The starting design was a 64-residue helical minibinder, modelled against an NTR domain-containing protein from bees (Anthophila).

Target sequence, possibly one domain of the protein: MWQLRFWMYLLLIALSLAPVQRVAACSCMSSHPQKLFCSSDFVVLVRVKKVTNVNEHEIAYSVKINKIFKVNSKTSYTILKKNILWTASSEVLCGVDLKVGETYVVSGNTYSGDKANISLCGIKMAWRSVTSRQRKGFKHLYRYGCPCSIHYTPWWTKGAVLESTDGKECLWESKPGPEECQRNYGVCMPGPLGCSWVPSVPYKNCIKEYQQKREQQRAREP

Starting binder: SDLPLMITHLSPEERQRLGDASNEEQYQVFKDILQNNPKAKAFAEERGPFDEFVEETYKFLFYD

Co-folded model of the target and the binder:
Amino acid sequence: MWQLRFWMYLLLIALSLAPVQRVAACSCMSSHPQKLFCSSDFVVLVRVKKVTNVNEHEIAYSVKINKIFKVNSKTSYTILKKNILWTASSEVLCGVDLKVGETYVVSGNTYSGDKANISLCGIKMAWRSVTSRQRKGFKHLYRYGCPCSIHYTPWWTKGAVLESTDGKECLWESKPGPEECQRNYGVCMPGPLGCSWVPSVPYKNCIKEYQQKREQQRAREP
Amino acid sequence: SDLPLMITHLSPEERQRLGDASNEEQYQVFKDILQNNPKAKAFAEERGPFDEFVEETYKFLFYD
Repeated sequence: MWQLRFWMYLLLIALSLAPVQRVAACSCMSSHPQKLFCSSDFVVLVRVKKVTNVNEHEIAYSVKINKIFKVNSKTSYTILKKNILWTASSEVLCGVDLKVGETYVVSGNTYSGDKANISLCGIKMAWRSVTSRQRKGFKHLYRYGCPCSIHYTPWWTKGAVLESTDGKECLWESKPGPEECQRNYGVCMPGPLGCSWVPSVPYKNCIKEYQQKREQQRAREP
Repeated sequence: SDLPLMITHLSPEERQRLGDASNEEQYQVFKDILQNNPKAKAFAEERGPFDEFVEETYKFLFYD
């Protein structure tokens, strides 16, 4: 009886010491900028003018739209012309935090039929942090890559995945693979025999640096 | 513009040649590929003088 109370007390202490921060976080697949571009109803370059907490659940950003990189319909365009981007009020619900006066590339949907919705599951990139290659992607290149799929792939399984695909995919290889090269400089384009990463100068330079680091690391391992 | 569509005519082998080329040699490799690929050549010739197309398209697709 005393030992049962003692064990119950230890259990309660252990539960109280466990992180109670097991709140359901925003759950999104990791996605390549091109994949998000292709799947979104709109992709825009905006300056944030004002933030309004409209209600318990919604934040509205008043914006200046500097450029429309993509809009998929007349309905989406009409909604975008309202110059208001809507998001959830909390990060748990995938709400996006944008800073007033800053310029971003954002993507989203118009599924509601009356609002341009943005979330953490879309593109949210400070324009100053977007690479020149990604800027060219948003402006001119990604739309031509939409027939291709981009498959996030553990780098150690690359050989097996290549054998199992029909060539309509570019492999986006996890670290320690060239994940960042493919994200920051990769544009996946269709061709006669399948899809591949365009060998642009910035992409090639990043891959070369990646390969040199791997060779140095291999030389250190017994 | 539709210049990016030219890349869709390039085979994996042709893209590999471009990847394997040095940055200094890549332009000439690209020009050679377009001269010897019938679909890419036809695409270029529909859009104007070949040499101007090759230079403009190279800068657009492969360089920042």

The binder's first helix lay against target Leu141, Tyr144 and Met189, while its second and third helices reached the target stretch from Met189 to Asn205. Its last helix and tail sat between target Ser132–His140 and Val198–Val201. Throughout, positions up to 64 belong to the binder and higher numbers to the target. All structures and binding outcomes were computed, not measured.

## Variant 1: Gly19Ala/Gln26Ile

Gly19 grazed target Pro199 and Lys204, and Gln26 hydrogen-bonded to the Pro199 backbone. Predicted binding after these substitutions was sharply reduced. Ala19 settled against Pro199, but isoleucine has no polar group to replace the glutamine's bond, a plausible cost.

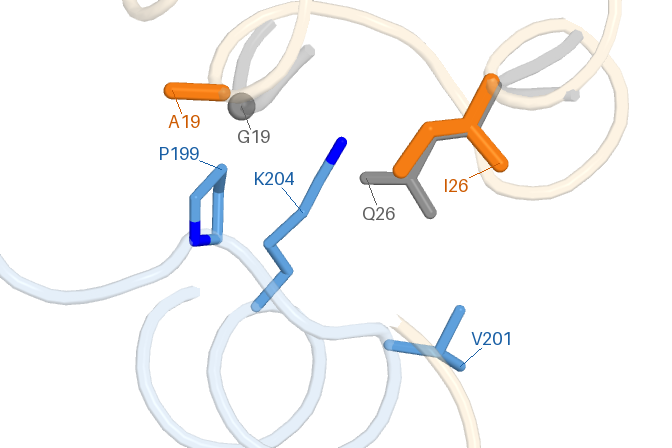
Gly19Ala/Gln26Ile near target Pro199, Val201 and Lys204, with old side chains gray, new ones orange and target residues blue. Each close-up shows one of several predicted models, with close polar atoms joined by dashes; the discussion ignores those that don't recur across predictions.

## Variant 2: Lys59Glu/Phe62His

Lys59 bonded through its backbone to target Lys136, while Phe62 covered Val198, Pro199 and Ser200. Between this variant and the working design, still the starting sequence, the latter was by far the better predicted binder. Glu59 lost the bond and His62 left Val198 and Pro199, perhaps because a smaller, polar ring suited that hydrophobic patch poorly.

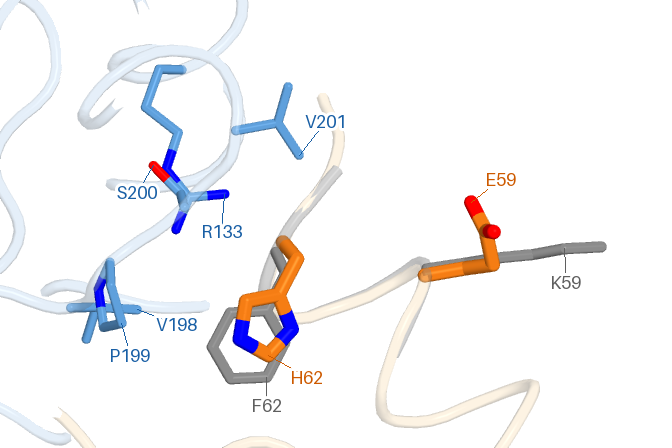
Lys59Glu/Phe62His with target Arg133 and Val198 through Val201.

## Variant 3: Pro12Thr/Leu34Val

Pro12 rested on target Leu193, and Leu34 had no lasting contact. With these substitutions, computed binding came out stronger, and both entered the working design. Thr12 only brushed Ser196 and Val34 stayed off the interface, so the contacts do not explain the gain.

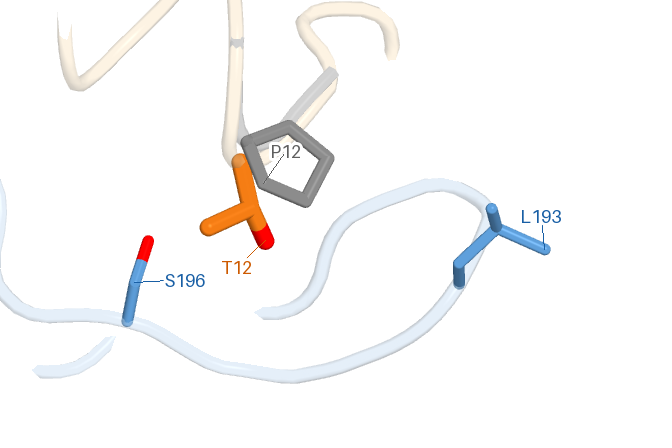
Pro12Thr beside target Leu193 and Ser196.

## Variant 4: Phe62Lys/Asp64Ala

Besides its ring contacts, Phe62 paired backbones with target Val201, while Asp64 lay against Ser132 and Arg133. Under these substitutions, predicted binding was far worse. The binder could not be placed reliably, though a lysine might be repelled by nearby Arg133 and Lys136.

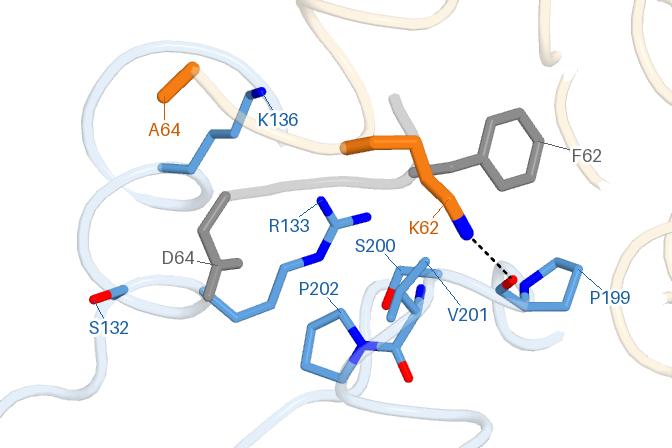
Phe62Lys/Asp64Ala with target Arg133, Lys136 and Pro199 through Pro202.

## Variant 5: Ile7Gln/Leu61Arg

Ile7 touched target Met189, and the Leu61 backbone bonded to Arg133. Relative to the working design, this variant was expected to bind much worse. Both contacts survived and Arg61 reached Val198, but binder Pro4 left Leu141 and Thr8 left Pro190. Two polar replacements may have unsettled the first helix's hydrophobic packing.

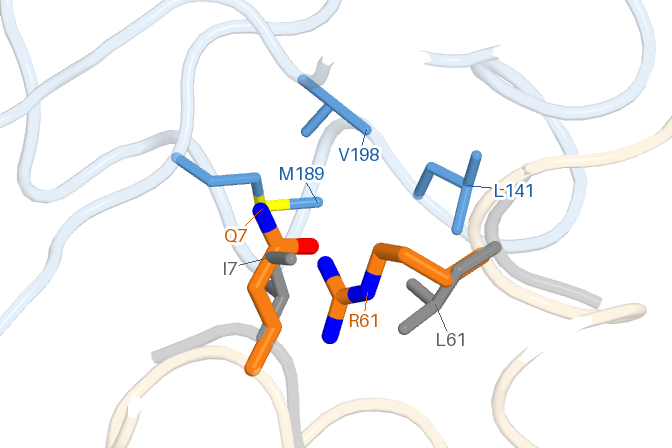
Ile7Gln/Leu61Arg near target Leu141, Met189 and Val198.

## Variant 6: Ile7Trp/Tyr58Met

Ile7 sat on target Met189, and Tyr58 skimmed Val201. With both substitutions in place, modelled binding fell. Trp7 spread onto Val198 and Pro199, Met58 made no steady contact, and binder Arg15 lost its hold on Met189. The bulky indole may have displaced the arginine.

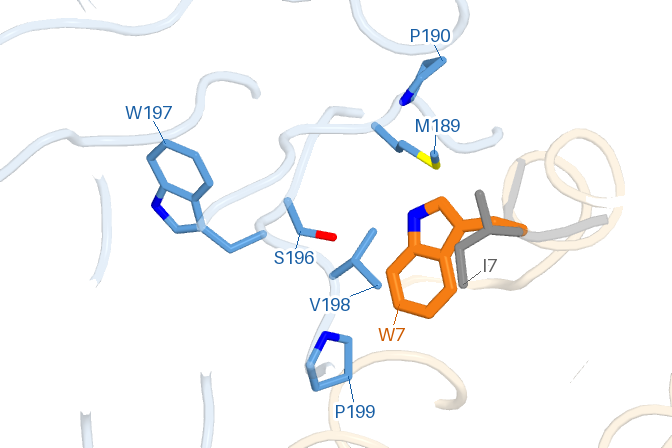
Ile7Trp among target Met189, Val198 and Pro199.

## Variant 7: Ser1Gly/Tyr63Gln

Ser1 and Tyr63 made backbone bonds to target Tyr144 and Lys136, respectively, and Tyr63 also leaned on Val201. Predicted binding afterward was essentially unchanged. Gln63 gave up the Val201 packing, but both bonds persisted, probably because neither required a particular side chain.

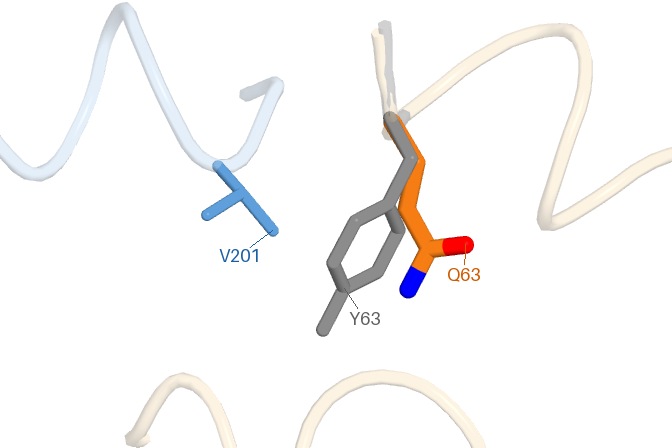
Tyr63Gln beside target Val201.

## Variant 8: Gly19Glu/Phe62Val

Gly19 scarcely met the target, whereas Phe62 spanned Val198 through Ser200. Of the two designs, the working one was the better predicted binder by a wide margin. Glu19 gained contacts with Pro199 and Lys204. Val62 kept its backbone pairing but lost Val198 and Pro199, suggesting it was too short to replace the ring.

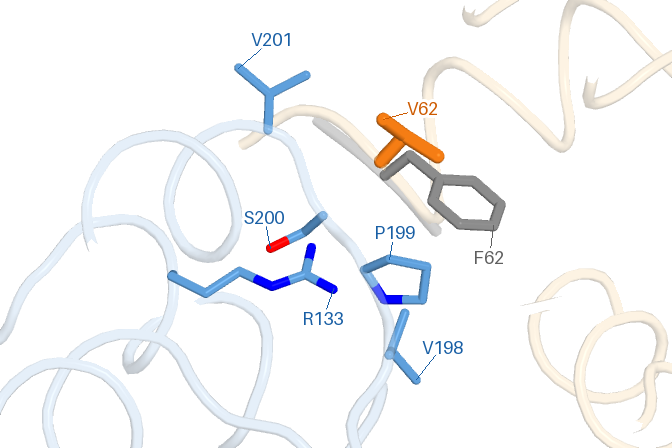
Phe62Val with target Arg133 and Val198 through Val201.

## Variant 9: Leu5Tyr/Ile7Phe

Leu5 packed against target Tyr144, and Ile7 against Met189. With two aromatics there, computed binding came out about equal to the working design's. Both contacts remained. Phe7 added Val198 and Pro199 while binder Phe62 lost Val198, so gains and losses may have cancelled.

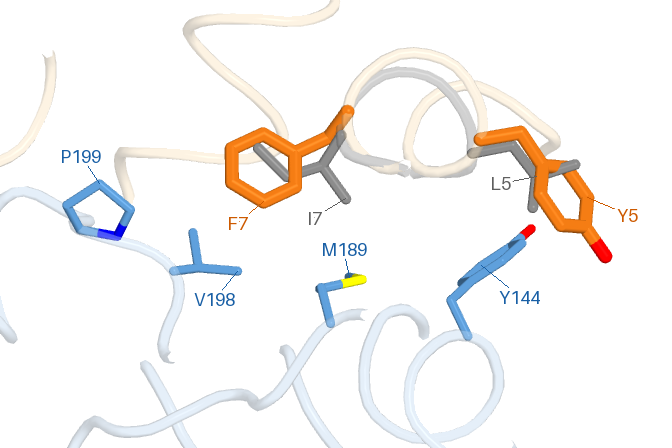
Leu5Tyr/Ile7Phe with target Tyr144, Met189, Val198 and Pro199.

## Variant 10: Ala21Trp/Phe60Asn

Ala21 bonded through its backbone to target Lys204, and Phe60 nestled against His140 and Leu141. Under this pair, predicted binding was much worse. Trp21 kept its bond, but Asn60 lost both packing partners. That loss is a likely cause, though the tryptophan may have contributed.

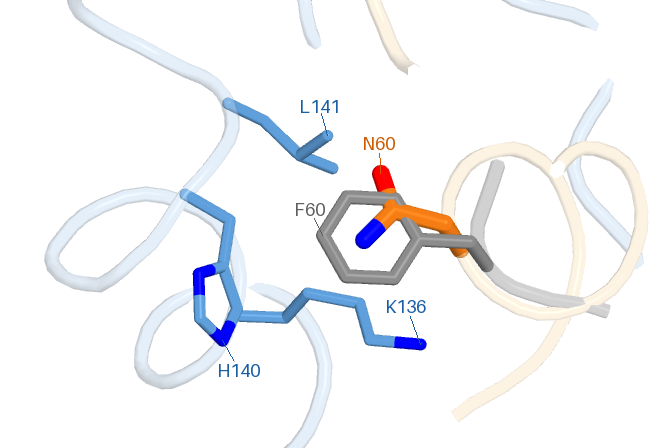
Phe60Asn near target Lys136, His140 and Leu141.

## Variant 11: Phe62Asp/Asp64Ser

Phe62 lay across target Val198 through Ser200, and Asp64 against Ser132 and Arg133. The variant was expected to bind worse than the working design. Those contacts disappeared, but Asp62 formed salt bridges with Arg133 and Lys136. Charge pairing may explain why the drop was milder than in the other Phe62 variants.

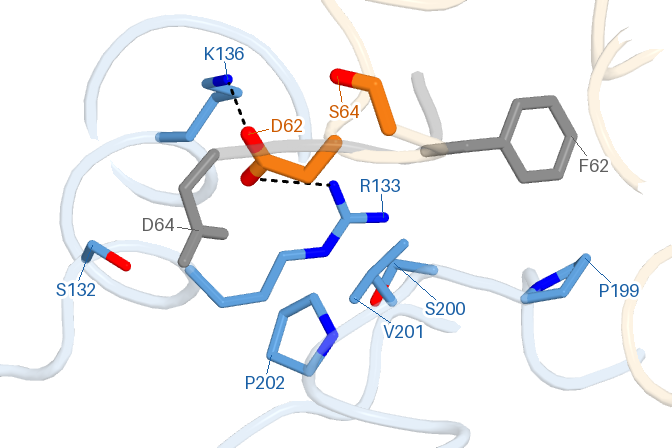
Phe62Asp/Asp64Ser with target Ser132, Arg133, Lys136 and Val201.

## Variant 12: Ser1Phe/Arg15Gln

The Ser1 backbone bonded to target Tyr144, while Arg15 hydrogen-bonded to the backbones of Met189, Pro190 and Ser196 and to that serine's side chain. With the substitutions in place, modelled binding fell steeply. Phe1 retained its bond, but Gln15 held only the Ser196 side chain. Glutamine probably lacked arginine's reach and supply of hydrogen-bond donors.

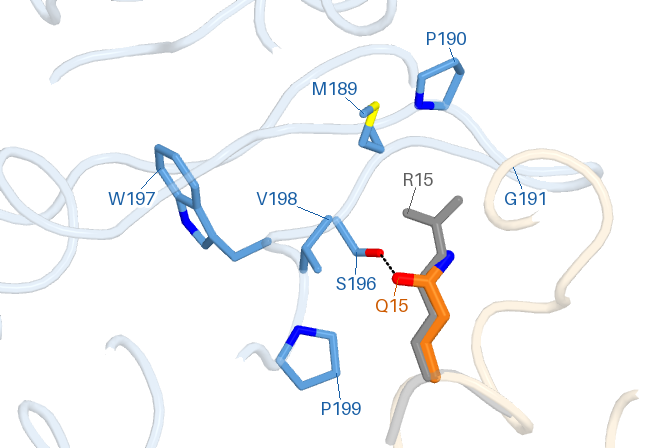
Arg15Gln among target Met189, Pro190 and Ser196.

## Variant 13: Leu10Ala/Ala21Thr

Leu10 lightly touched target Gly191 and Pro192, and the Ala21 backbone bonded to Lys204. Predicted binding after the change was reduced. Both positions kept their contacts, leaving no clear explanation, although binder Phe62 slipped off Val198.

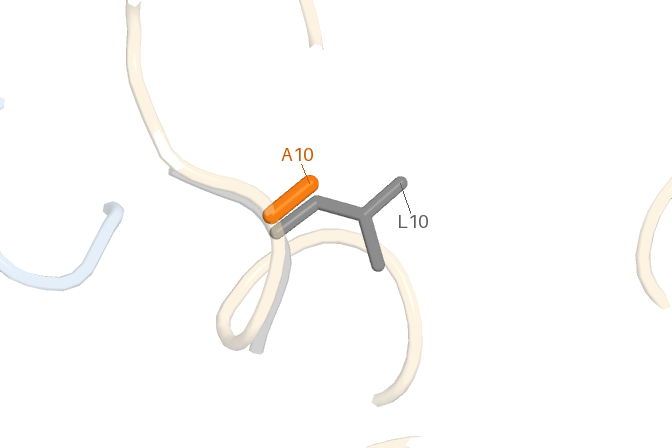
Leu10Ala, with no target residue close enough to draw.

## Variant 14: Gly19Glu/Leu61Phe

Gly19 sat loosely by target Pro199 and Lys204, and Leu61 made a backbone bond to Arg133. Of the two designs, the working one was predicted to bind better. Glu19 packed against Pro199 and Phe61 against Leu141 and Met189, but binder Pro4 lost Leu141. The larger side chains may have crowded their neighbors.

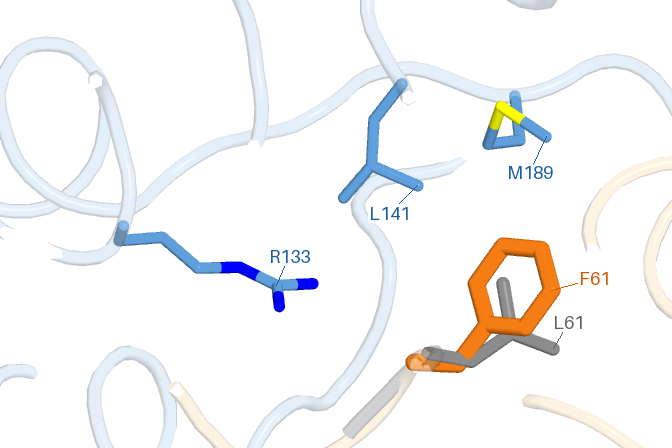
Leu61Phe with target Arg133, Leu141 and Met189.

## Variant 15: His9Trp/Ser22Trp

His9 grazed target Pro192, and Ser22 grazed Lys204. With two tryptophans, computed binding came out about the same. Neither made more than glancing contact, as might be expected at the interface's rim.

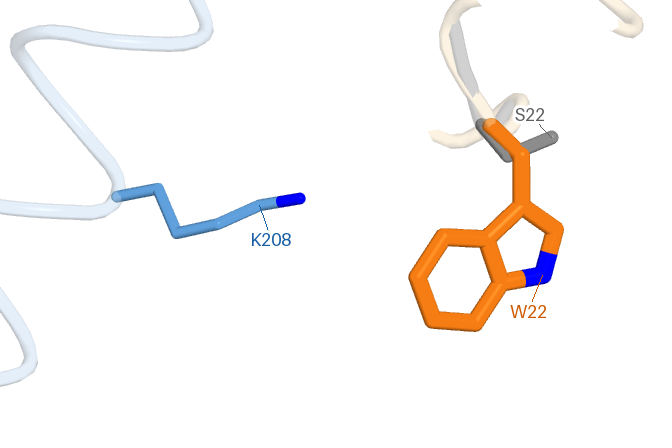
Ser22Trp near target Lys208.

## Variant 16: Leu5Gly/Thr8Ser

Leu5 rested on target Tyr144, and Thr8 on Pro190. Under these substitutions, predicted binding was worse. Gly5 lost its contact and Ser8 only skimmed Pro190 through Pro192. Less packing is a likely reason, and glycine may also have loosened the helix.

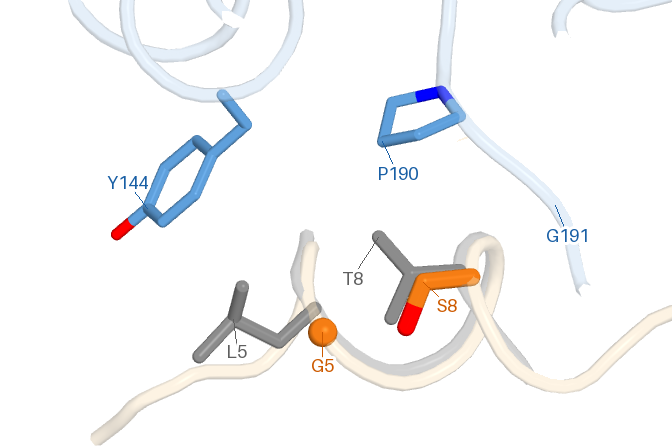
Leu5Gly/Thr8Ser with target Tyr144, Pro190 and Gly191.

## Variant 17: Phe60Leu/Tyr63Leu

Phe60 touched target His140 and Leu141, Tyr63 touched Val201, and both backbones bonded to Lys136. Relative to the working design, this variant was expected to bind better, and it was kept. The leucines preserved the packing and each gained a backbone bond to Arg133. Leu60 traded its Lys136 bond for packing there, while binder Asp64 reached Lys136 and Pro202. Smaller hydrophobic side chains may together have let the tail sit closer.

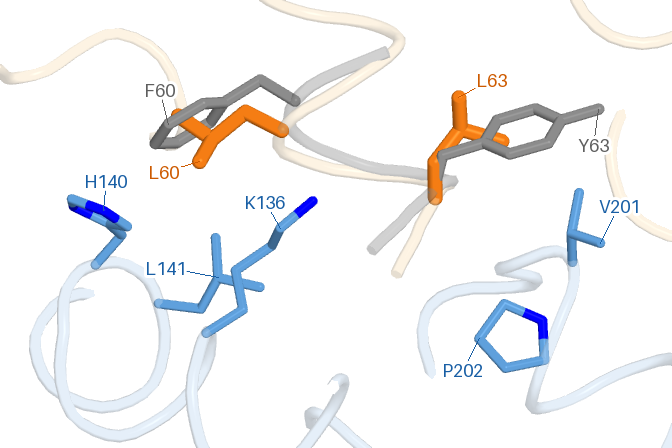
Phe60Leu/Tyr63Leu with target Lys136, His140, Leu141, Val201 and Pro202.

## What this target wants

The best design combined Pro12Thr/Leu34Val with Phe60Leu/Tyr63Leu. Its interface was modelled with confidence, and its predicted binding was far better than the starting design's.

Final binder: SDLPLMITHLSTEERQRLGDASNEEQYQVFKDIVQNNPKAKAFAEERGPFDEFVEETYKLLFLD

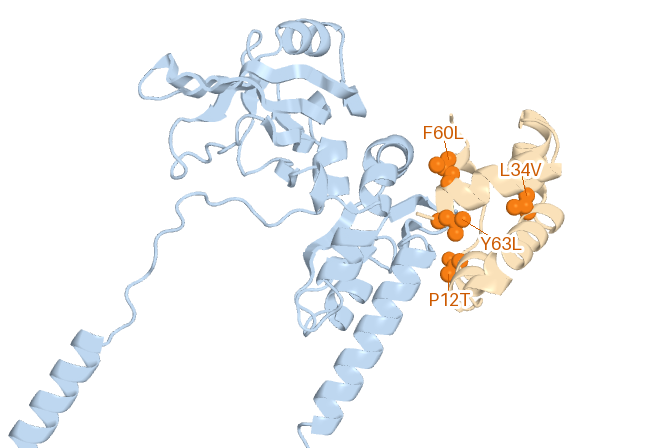
The final complex, with the target pale blue, the binder pale orange and side chains that differ from the start as orange spheres.

Because substitutions came in pairs, single-position preferences remain inferences. The predictions favor a binder with Arg15 and Gln26 hydrogen-bonding to the target backbone and Phe62 covering target Val198 through Ser200. They also favor hydrophobic packing from leucine or tyrosine at position 5, isoleucine or phenylalanine at 7, and leucines at 60, 61 and 63, where the binder's backbone engages target Arg133 and Lys136.

Binder positions 1, 9 and 22 appeared tolerant. The predictions argue against replacing Phe62, shortening Arg15, trimming positions 5 and 8, or putting polar residues at 7, 60 and 61. Extra bulk also calls for caution: variants with Trp7, Phe61 or a side chain at position 19 gained local contacts yet were predicted to bind worse.